The target was ferrous iron transport protein A from Georgenia.

Target sequence (residues cited without a prefix): MKLSDCRRGASVRVLGVDVAEHARLRIEEMGLRPGAVVRVTHLAAFGGVVVAAGGARVGLDAATARRVRTEPAPERNR

Starting antibody Fv (heavy chain H: and light chain L:, each numbered sequentially): VH: QVQLVQSGAEVKKPGASVKVSCKAFGYTFTDSAIHWVRQAPGQGLEWVGWIMPEVGVTNYAQKFQGRVTMTRDTSISTAYMELSRLRSDDTAVYYCAREGPKKEALDIWGQGTMVTVSS VL: DIQMTQSPSSVSASVGDRVTIACRASESVDNYLNWYQQRPGKAPQLLIYAASKLHSGVPSRFSGSGSGTDFTLTINSLQPEDFATYYCQQLAILGHTFGGGTKLEIK

Folding the sequences together gives this model.
């Protein structure tokens, strides 16, 4: 499942980012490393996605969001 | 009518800052991203960065990281770009442009703001 | 950042000619490639998005093709209003980089 396919409020684990190494490393440094759990906080009408990653908000354009592979992750208990 | 209207031309000295505004008309400002693109005289287009107006999240080109700040005021449908520590090679026309729904493309452009940096 | 290389940097052509402009990306951008037209003294205008889709109001003499790294803008039967500078832009990966432009001049 791609990050772009996730619903608002979903918690997902990053499996990887399907781009070349230099761009991949920059996206991973933003908090989207393999194994990271992120929560989708906003889906913009233009196709952009905002996630919460390690206490920071990370905004991605639609095309980048389509290249982030994810799987469902357990939501934090409240 | 959908349009972006930018603030007027600026003349600055090296070391100063400039803040350019971009007011949106005719669409829901918070539904789109706003990109900033510049063009030095006789040169091509150079992407500066973008902002998601609804949430205020930004991304900047590496070249401008640390010198550019993009903000917005959603109450007046206006985006801003501020560039600090200006130097002569920052002389350019600065455009704002909308990334609208469904196209992943810059489908509406402002008229441009000439910023001249000279000593 | 992804490098976008346009060729040629300029071309001279006559009304009625067919012109082809190339754009090459340093790594795959899939089909997230846009073309813009800029007339002298004016802001750019969107021409083609998603490599091959015409923006609303764009004449059918314009066409785009390609995917991955190699892209082409074709103008069939040039009209006087087509003499402008053309830019490609990738929107697939952070940086959203533009090609260097192709100036199309009347012969």
């Amino acid at each position: 499942m791609k990050l772009s396919d996730c619903r608002r409020g979903a918690s997902v684990r990053v499996l990887g980012v399907d781009v070349a190494e230099h761009a991949r490393l920059r996206i991973e440094e933003m908090g989207l490393r393999p194994g990271a759990v992120v929560r989708v906080t906003h889906l913009a009408a233009f196709g952009g996605v905002v996630v919460a990653a390690g206490g920071a908000r990370v905004g991605l354009d639609a095309a980048t969001a389509r290249r982030v592979r994810t799987e469902p992750a357990p939501e934090r208990n409240r | 009518q959908v349009q972006l209207v930018q603030s007027g031309a600026e003349v600055k000295k090296p070391g100063a800052s400039v803040k350019v505004s971009c007011k949106a008309f005719g669409y829901t400002f918070t539904d789109s991203a706003i990109h900033w693109v510049r063009q030095a005289p006789g040169q091509g287009l150079e992407w500066v960065g973008w902002i998601m107006p609804e949430v205020g999240v930004t991304n900047y080109a590496q070249k401008f990281q640390g010198r550019v700040t993009m903000t917005r005021d959603t109450s007046i449908s206006t985006a801003y770009m501020e560039l600090s520590r200006l130097r002569s090679d920052d002389t350019a026309v600065y455009y704002c442009a909308r990334e609208g729904p469904k196209k992943e493309a810059l489908d509406i452009w402002g008229q441009g703001t000439m910023v001249t940096v000279s000593s | 950042d992804i490098q976008m290389t346009q060729s040629p940097s300029s071309v001279s052509a006559s009304v009625g000619d067919r012109v082809t402009i190339a754009c090459r990306a340093s790594e795959s951008v899939d089909n997230y490639l846009n073309w813009y037209q800029q007339r002298p003294g004016k802001a750019p205008q969107l021409l083609i998005y998603a490599a091959s889709k015409l923006h609303s109001g764009v004449p059918s003499r314009f066409s785009g093709s390609g995917s991955g790294t190699d892209f082409t803008l074709t103008i069939n039967s040039l009209q006087p209003e087509d003499f402008a500078t053309y830019y490609c832009q990738q929107l697939a990966i952070l940086g959203h980089t533009f090609g260097g432009g192709t100036k199309l001049e009347i012969k």

All structures and outcomes below were computed, and none was confirmed by experiment.

## Mutant 1 (H:M52V)

H:M52V shortened a CDR-H2 methionine that lay against target F46, G48, V50 and G59. For this substitution, the model expected binding to fall sharply. No reliable pose emerged, possibly because valine could not follow the surface that the flexible methionine had covered.

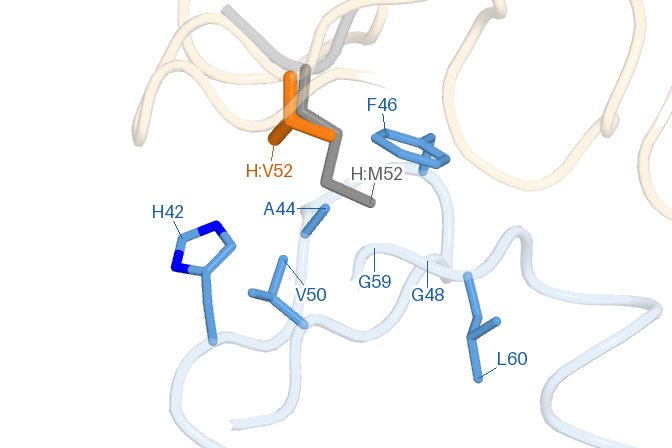
H:M52V, with the old side chain in gray, the new one in orange, and target residues including F46, G48, V50 and G59 in blue. The close-ups each come from a single predicted structure, whose polar contacts are dashed; the description keeps to bonds found in a majority of the models.

## Mutant 2 (H:E54D)

H:E54D trimmed a CDR-H2 glutamate that touched target H42 and hydrogen-bonded to it. The change seemed to do nothing to predicted binding and was not kept. Aspartate made both contacts, suggesting that either length of acidic side chain served.

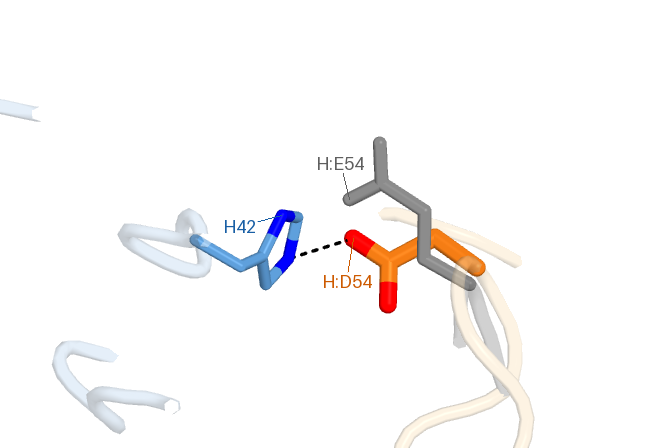
H:E54D beside target H42.

## Mutant 3 (H:A33I)

H:A33I enlarged a CDR-H1 alanine that rested against target F46. Relative to the starting design, still the best so far, the mutant was predicted to bind far worse. It could not be placed with confidence, and the bulkier isoleucine probably crowded the F46 ring.

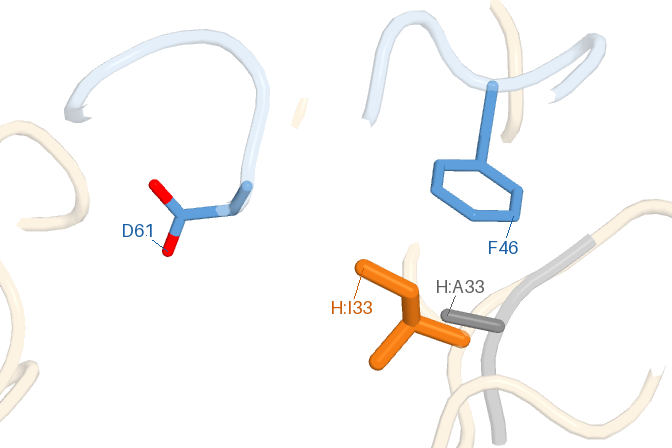
H:A33I with target F46 and D61.

## Mutant 4 (H:A33V)

H:A33V put valine in place of the same alanine beside target F46. The model indicated severely impaired binding, again without a dependable pose. Even two extra methyl groups, branching close to the backbone, appeared to exceed the available room.

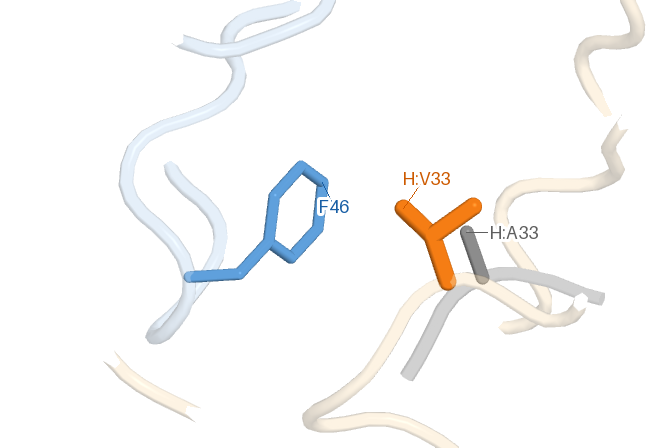
H:A33V next to target F46.

## Mutant 5 (H:M52W)

H:M52W exchanged the methionine covering target F46, G48, V50 and G59 for tryptophan. Binding was expected to drop steeply, and the model settled on no clear arrangement. Since a smaller and a larger residue had both fared poorly, shape probably mattered here beyond hydrophobicity alone.

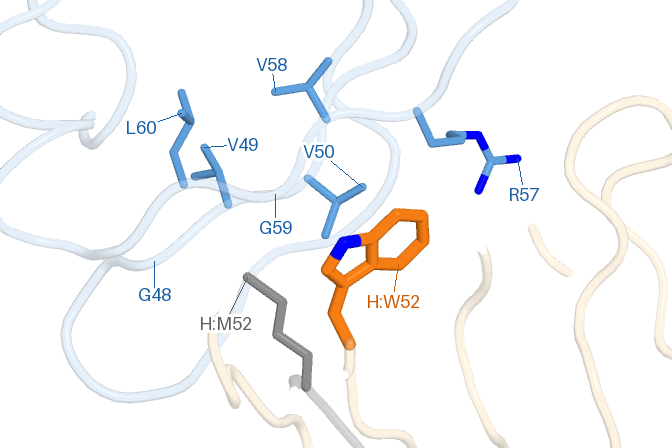
H:M52W among target residues including G48, V50, R57 and G59.

## Mutant 6 (L:S28A)

L:S28A removed the hydroxyl from a CDR-L1 serine that only grazed target R67. The change appeared neutral in the prediction, and serine was retained. Alanine made equally marginal contact, so the hydroxyl probably contributed little.

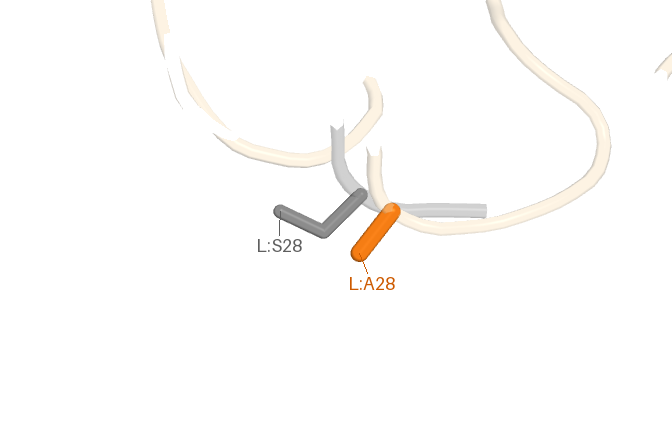
L:S28A, with no target residue near enough to be drawn.

## Mutant 7 (H:E99H)

H:E99H replaced a CDR-H3 glutamate lying against target F46 with histidine. Compared with the best design so far, the mutant was predicted to bind better, and it was carried forward.

Histidine kept the F46 contact. H:V55 gained packing against V50 and R57, and the H:Y60 backbone hydrogen-bonded to R26, while H:E54 lost its contacts with target H42 and H:E104 lost its salt bridge to R66. A largely neutral ring may have suited F46 better than a carboxylate, especially with the acidic D61 nearby.

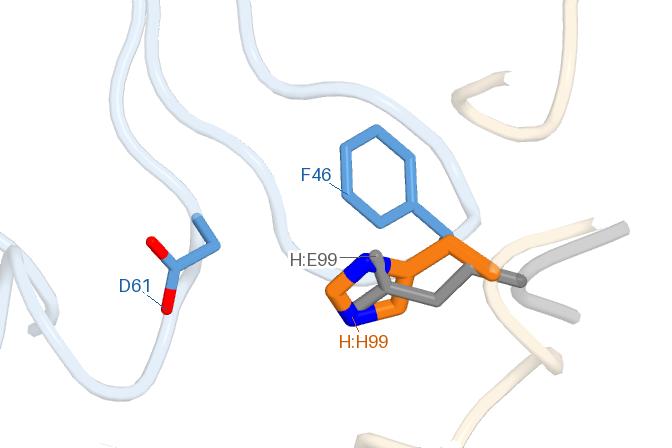
H:E99H with target F46 and D61.

## Mutant 8 (H:D31L)

H:D31L introduced leucine for a CDR-H1 aspartate that touched target A45 and shared a backbone-to-backbone hydrogen bond with F46. The model indicated impaired binding, and the substitution was dropped. Both contacts survived, but H:M52 left G59 and H:V55 left V50, although H:E54 regained target H42. The cost may have come from this shift in CDR-H2.

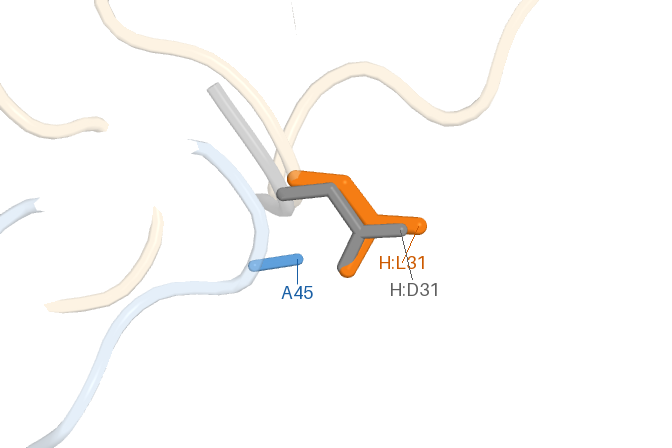
H:D31L beside target A45.

## Mutant 9 (L:I93Q)

L:I93Q placed glutamine at a CDR-L3 position where isoleucine touched target V19 and R67. The model expected binding to fall. Glutamine kept V19 and hydrogen-bonded to the A20 backbone, but no longer lay against R67.

The L:A92 backbone gained a hydrogen bond to R67, whereas those from H:Y60 to R26 and L:E27 to A20 disappeared, as did H:W50 packing against F46. The site seemed to prefer a nonpolar side chain.

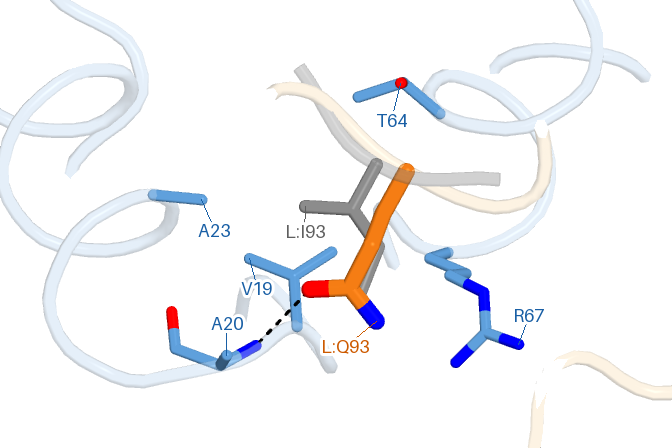
L:I93Q with target residues including V19, A20 and R67.

## Mutant 10 (H:W50N)

H:W50N substituted asparagine for a CDR-H2 tryptophan spanning target F46, L60 and D61. The change seemed to hurt predicted binding greatly and left no trustworthy pose. A small amide probably could not replace the broad packing surface of the indole ring.

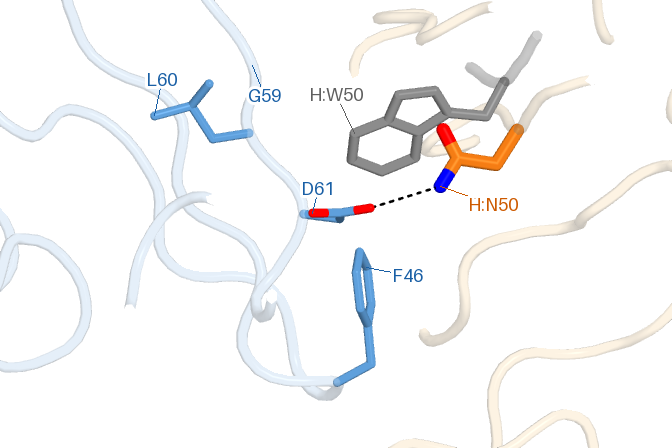
H:W50N facing target F46, G59, L60 and D61.

## Mutant 11 (L:L91M)

L:L91M exchanged a CDR-L3 leucine, in only faint contact with target D61 and A63, for methionine. Relative to the best design so far, the mutant was predicted to bind better, and the substitution was kept alongside H:E99H.

Methionine itself remained at the fringe, but H:E104 now touched A63 and L:L94 touched T64. The benefit was probably indirect, with the unbranched side chain letting both CDR3 loops settle against this target helix.

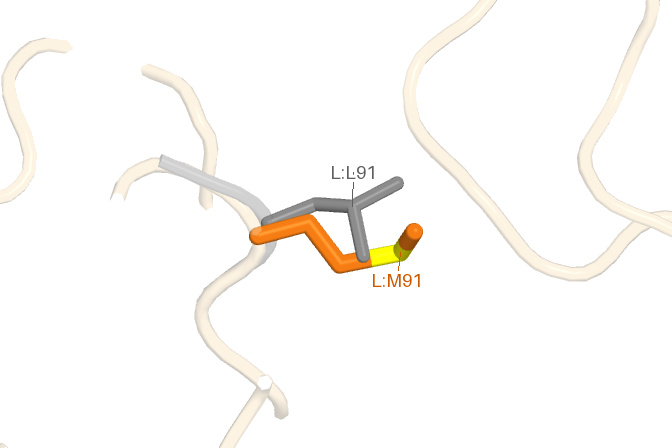
L:L91M, with no target residue close enough to appear.

## Mutant 12 (L:N31S)

L:N31S put serine in place of a CDR-L1 asparagine that had no consistent contact with the target. The model indicated essentially unaltered binding, and the change was not adopted. Serine also made no lasting contact, which likely explained the indifference.

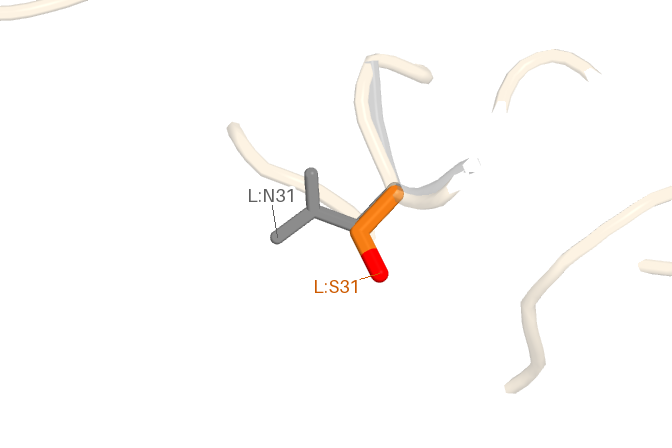
L:N31S, with no target residue within drawing range.

## Mutant 13 (H:G100A)

H:G100A added a methyl group to a CDR-H3 glycine that just brushed target F46. The model expected binding to hold, and glycine stayed. Alanine's contact was similarly slight, so the methyl apparently fitted without adding useful packing.

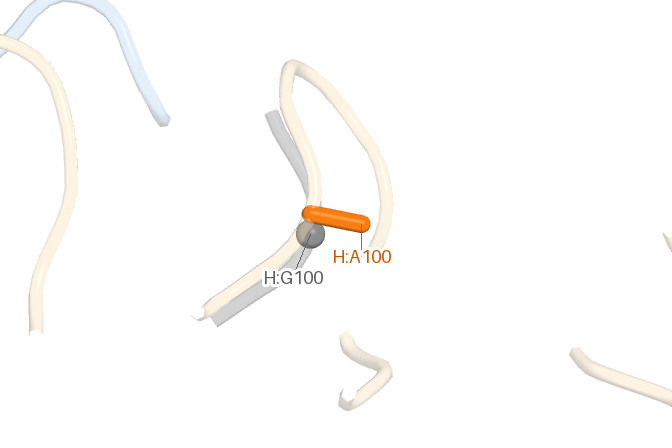
H:G100A, with no target residue close enough to be shown.

## Mutant 14 (L:Y32D)

L:Y32D replaced a CDR-L1 tyrosine that lay against target A63 and R66 with aspartate. The change appeared to weaken predicted binding. Aspartate formed salt bridges with R66 and R67, and a backbone hydrogen bond to R67 passed from L:S28 to L:A92. The new charge pairs evidently did not repay the lost ring packing, perhaps because they competed with water.

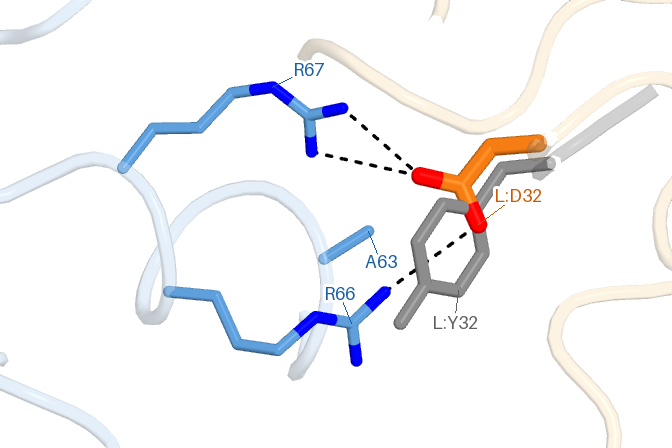
L:Y32D with target A63, R66 and R67.

## Mutant 15 (H:V55D)

H:V55D introduced aspartate for a CDR-H2 valine nestled against target H42, V50 and R57. Against the best design so far, the mutant was predicted to bind far worse. Aspartate still touched H42 and V50, but its R57 packing gave way to a backbone hydrogen bond, and H:E54 gained a hydrogen bond to target H42. Holding a charge against the nonpolar V50 was the likely penalty.

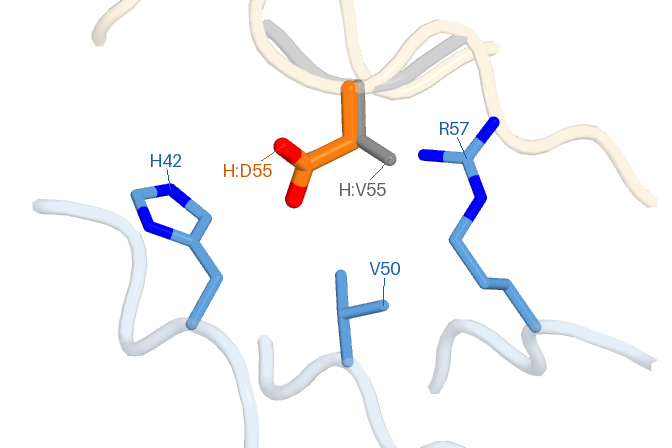
H:V55D among target H42, V50 and R57.

## Mutant 16 (L:E27W)

L:E27W substituted tryptophan for a CDR-L1 glutamate that touched target A20 and hydrogen-bonded to its backbone. The computed result was impaired binding. Tryptophan lay against V19 and A20 without that bond, while H:V57 gained contact with G59 and H:V55 lost its packing against R57. The added nonpolar surface probably did not offset these losses.

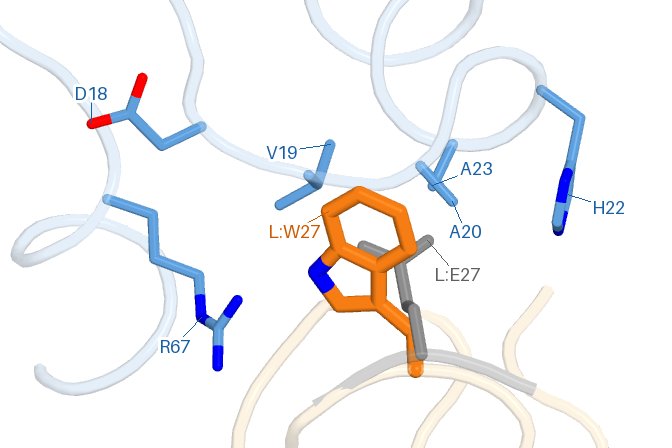
L:E27W near target residues including V19 and A20.

## Mutant 17 (H:A33L)

H:A33L placed leucine at the CDR-H1 alanine adjoining target F46. The model expected binding to decline. Leucine reached F46 and D61, but H:D31 lost its A45 contact and its backbone bond to F46. H:W50 traded F46 for G59, and H:E54 regained target H42.

Extra bulk again seemed to disturb the fit around F46. The penalty was milder than with valine or isoleucine, possibly because leucine branches farther from the backbone, although the parent design also differed.

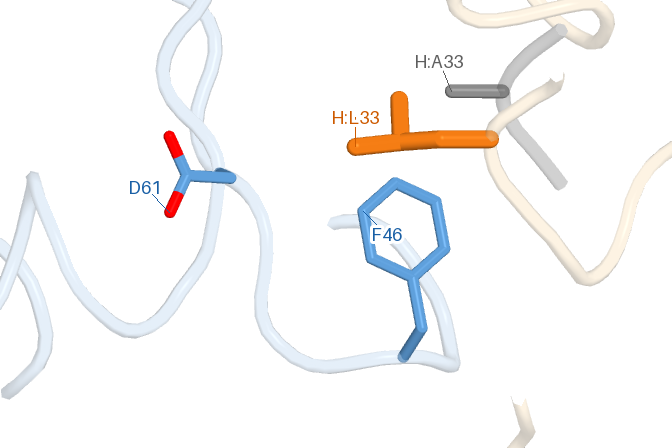
H:A33L with target F46 and D61.

## Mutant 18 (H:M52F)

H:M52F put phenylalanine in place of the CDR-H2 methionine contacting target F46, G48, V50 and G59. The change seemed to reduce modelled binding. The ring retained F46 and V50 but lost both glycines, suggesting that it could not approach the target backbone as closely as methionine did.

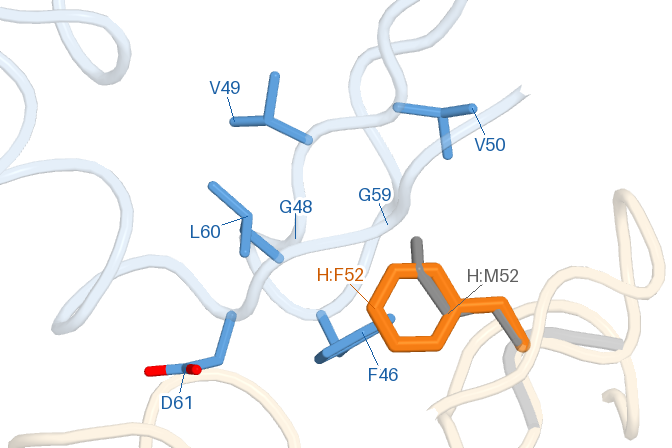
H:M52F with target residues including F46, G48, V50 and G59.

## Final design and target preferences

The best design overall was H:E99H+L:L91M. It was predicted to bind far better than the starting Fv, and its interface was modelled with confidence.

Final sequence: VH: QVQLVQSGAEVKKPGASVKVSCKAFGYTFTDSAIHWVRQAPGQGLEWVGWIMPEVGVTNYAQKFQGRVTMTRDTSISTAYMELSRLRSDDTAVYYCARHGPKKEALDIWGQGTMVTVSS VL: DIQMTQSPSSVSASVGDRVTIACRASESVDNYLNWYQQRPGKAPQLLIYAASKLHSGVPSRFSGSGSGTDFTLTINSLQPEDFATYYCQQMAILGHTFGGGTKLEIK

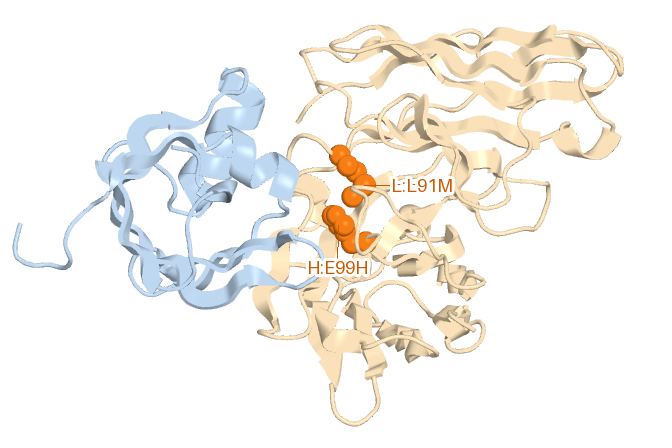
The whole final complex, with the target in pale blue, the binder in pale orange, and the side chains of H:E99H+L:L91M as orange spheres.

The predictions favored a close, largely uncharged fit around target F46 and the neighboring strands. This came from a small alanine at H:33, a broad tryptophan at H:50, a flexible methionine at H:52, a nonpolar valine at H:55, and histidine rather than glutamate at H:99. Aspartate was preferred to leucine at H:31.

On the light chain, they favored an aromatic residue at L:32 against A63 and R66, a nonpolar one at L:93 against V19 and R67, and a hydrogen-bonding glutamate at L:27 for the A20 backbone. Methionine at L:91 appeared to help through other residues' contacts. The modest changes tried at H:54, H:100, L:28 and L:31 made little predicted difference.

The predictions argued against added bulk at H:33, short or aromatic replacements at H:52, a small polar residue at H:50 and a negative charge at H:55. They also disfavored giving up established packing to gain a hydrogen bond or salt bridge.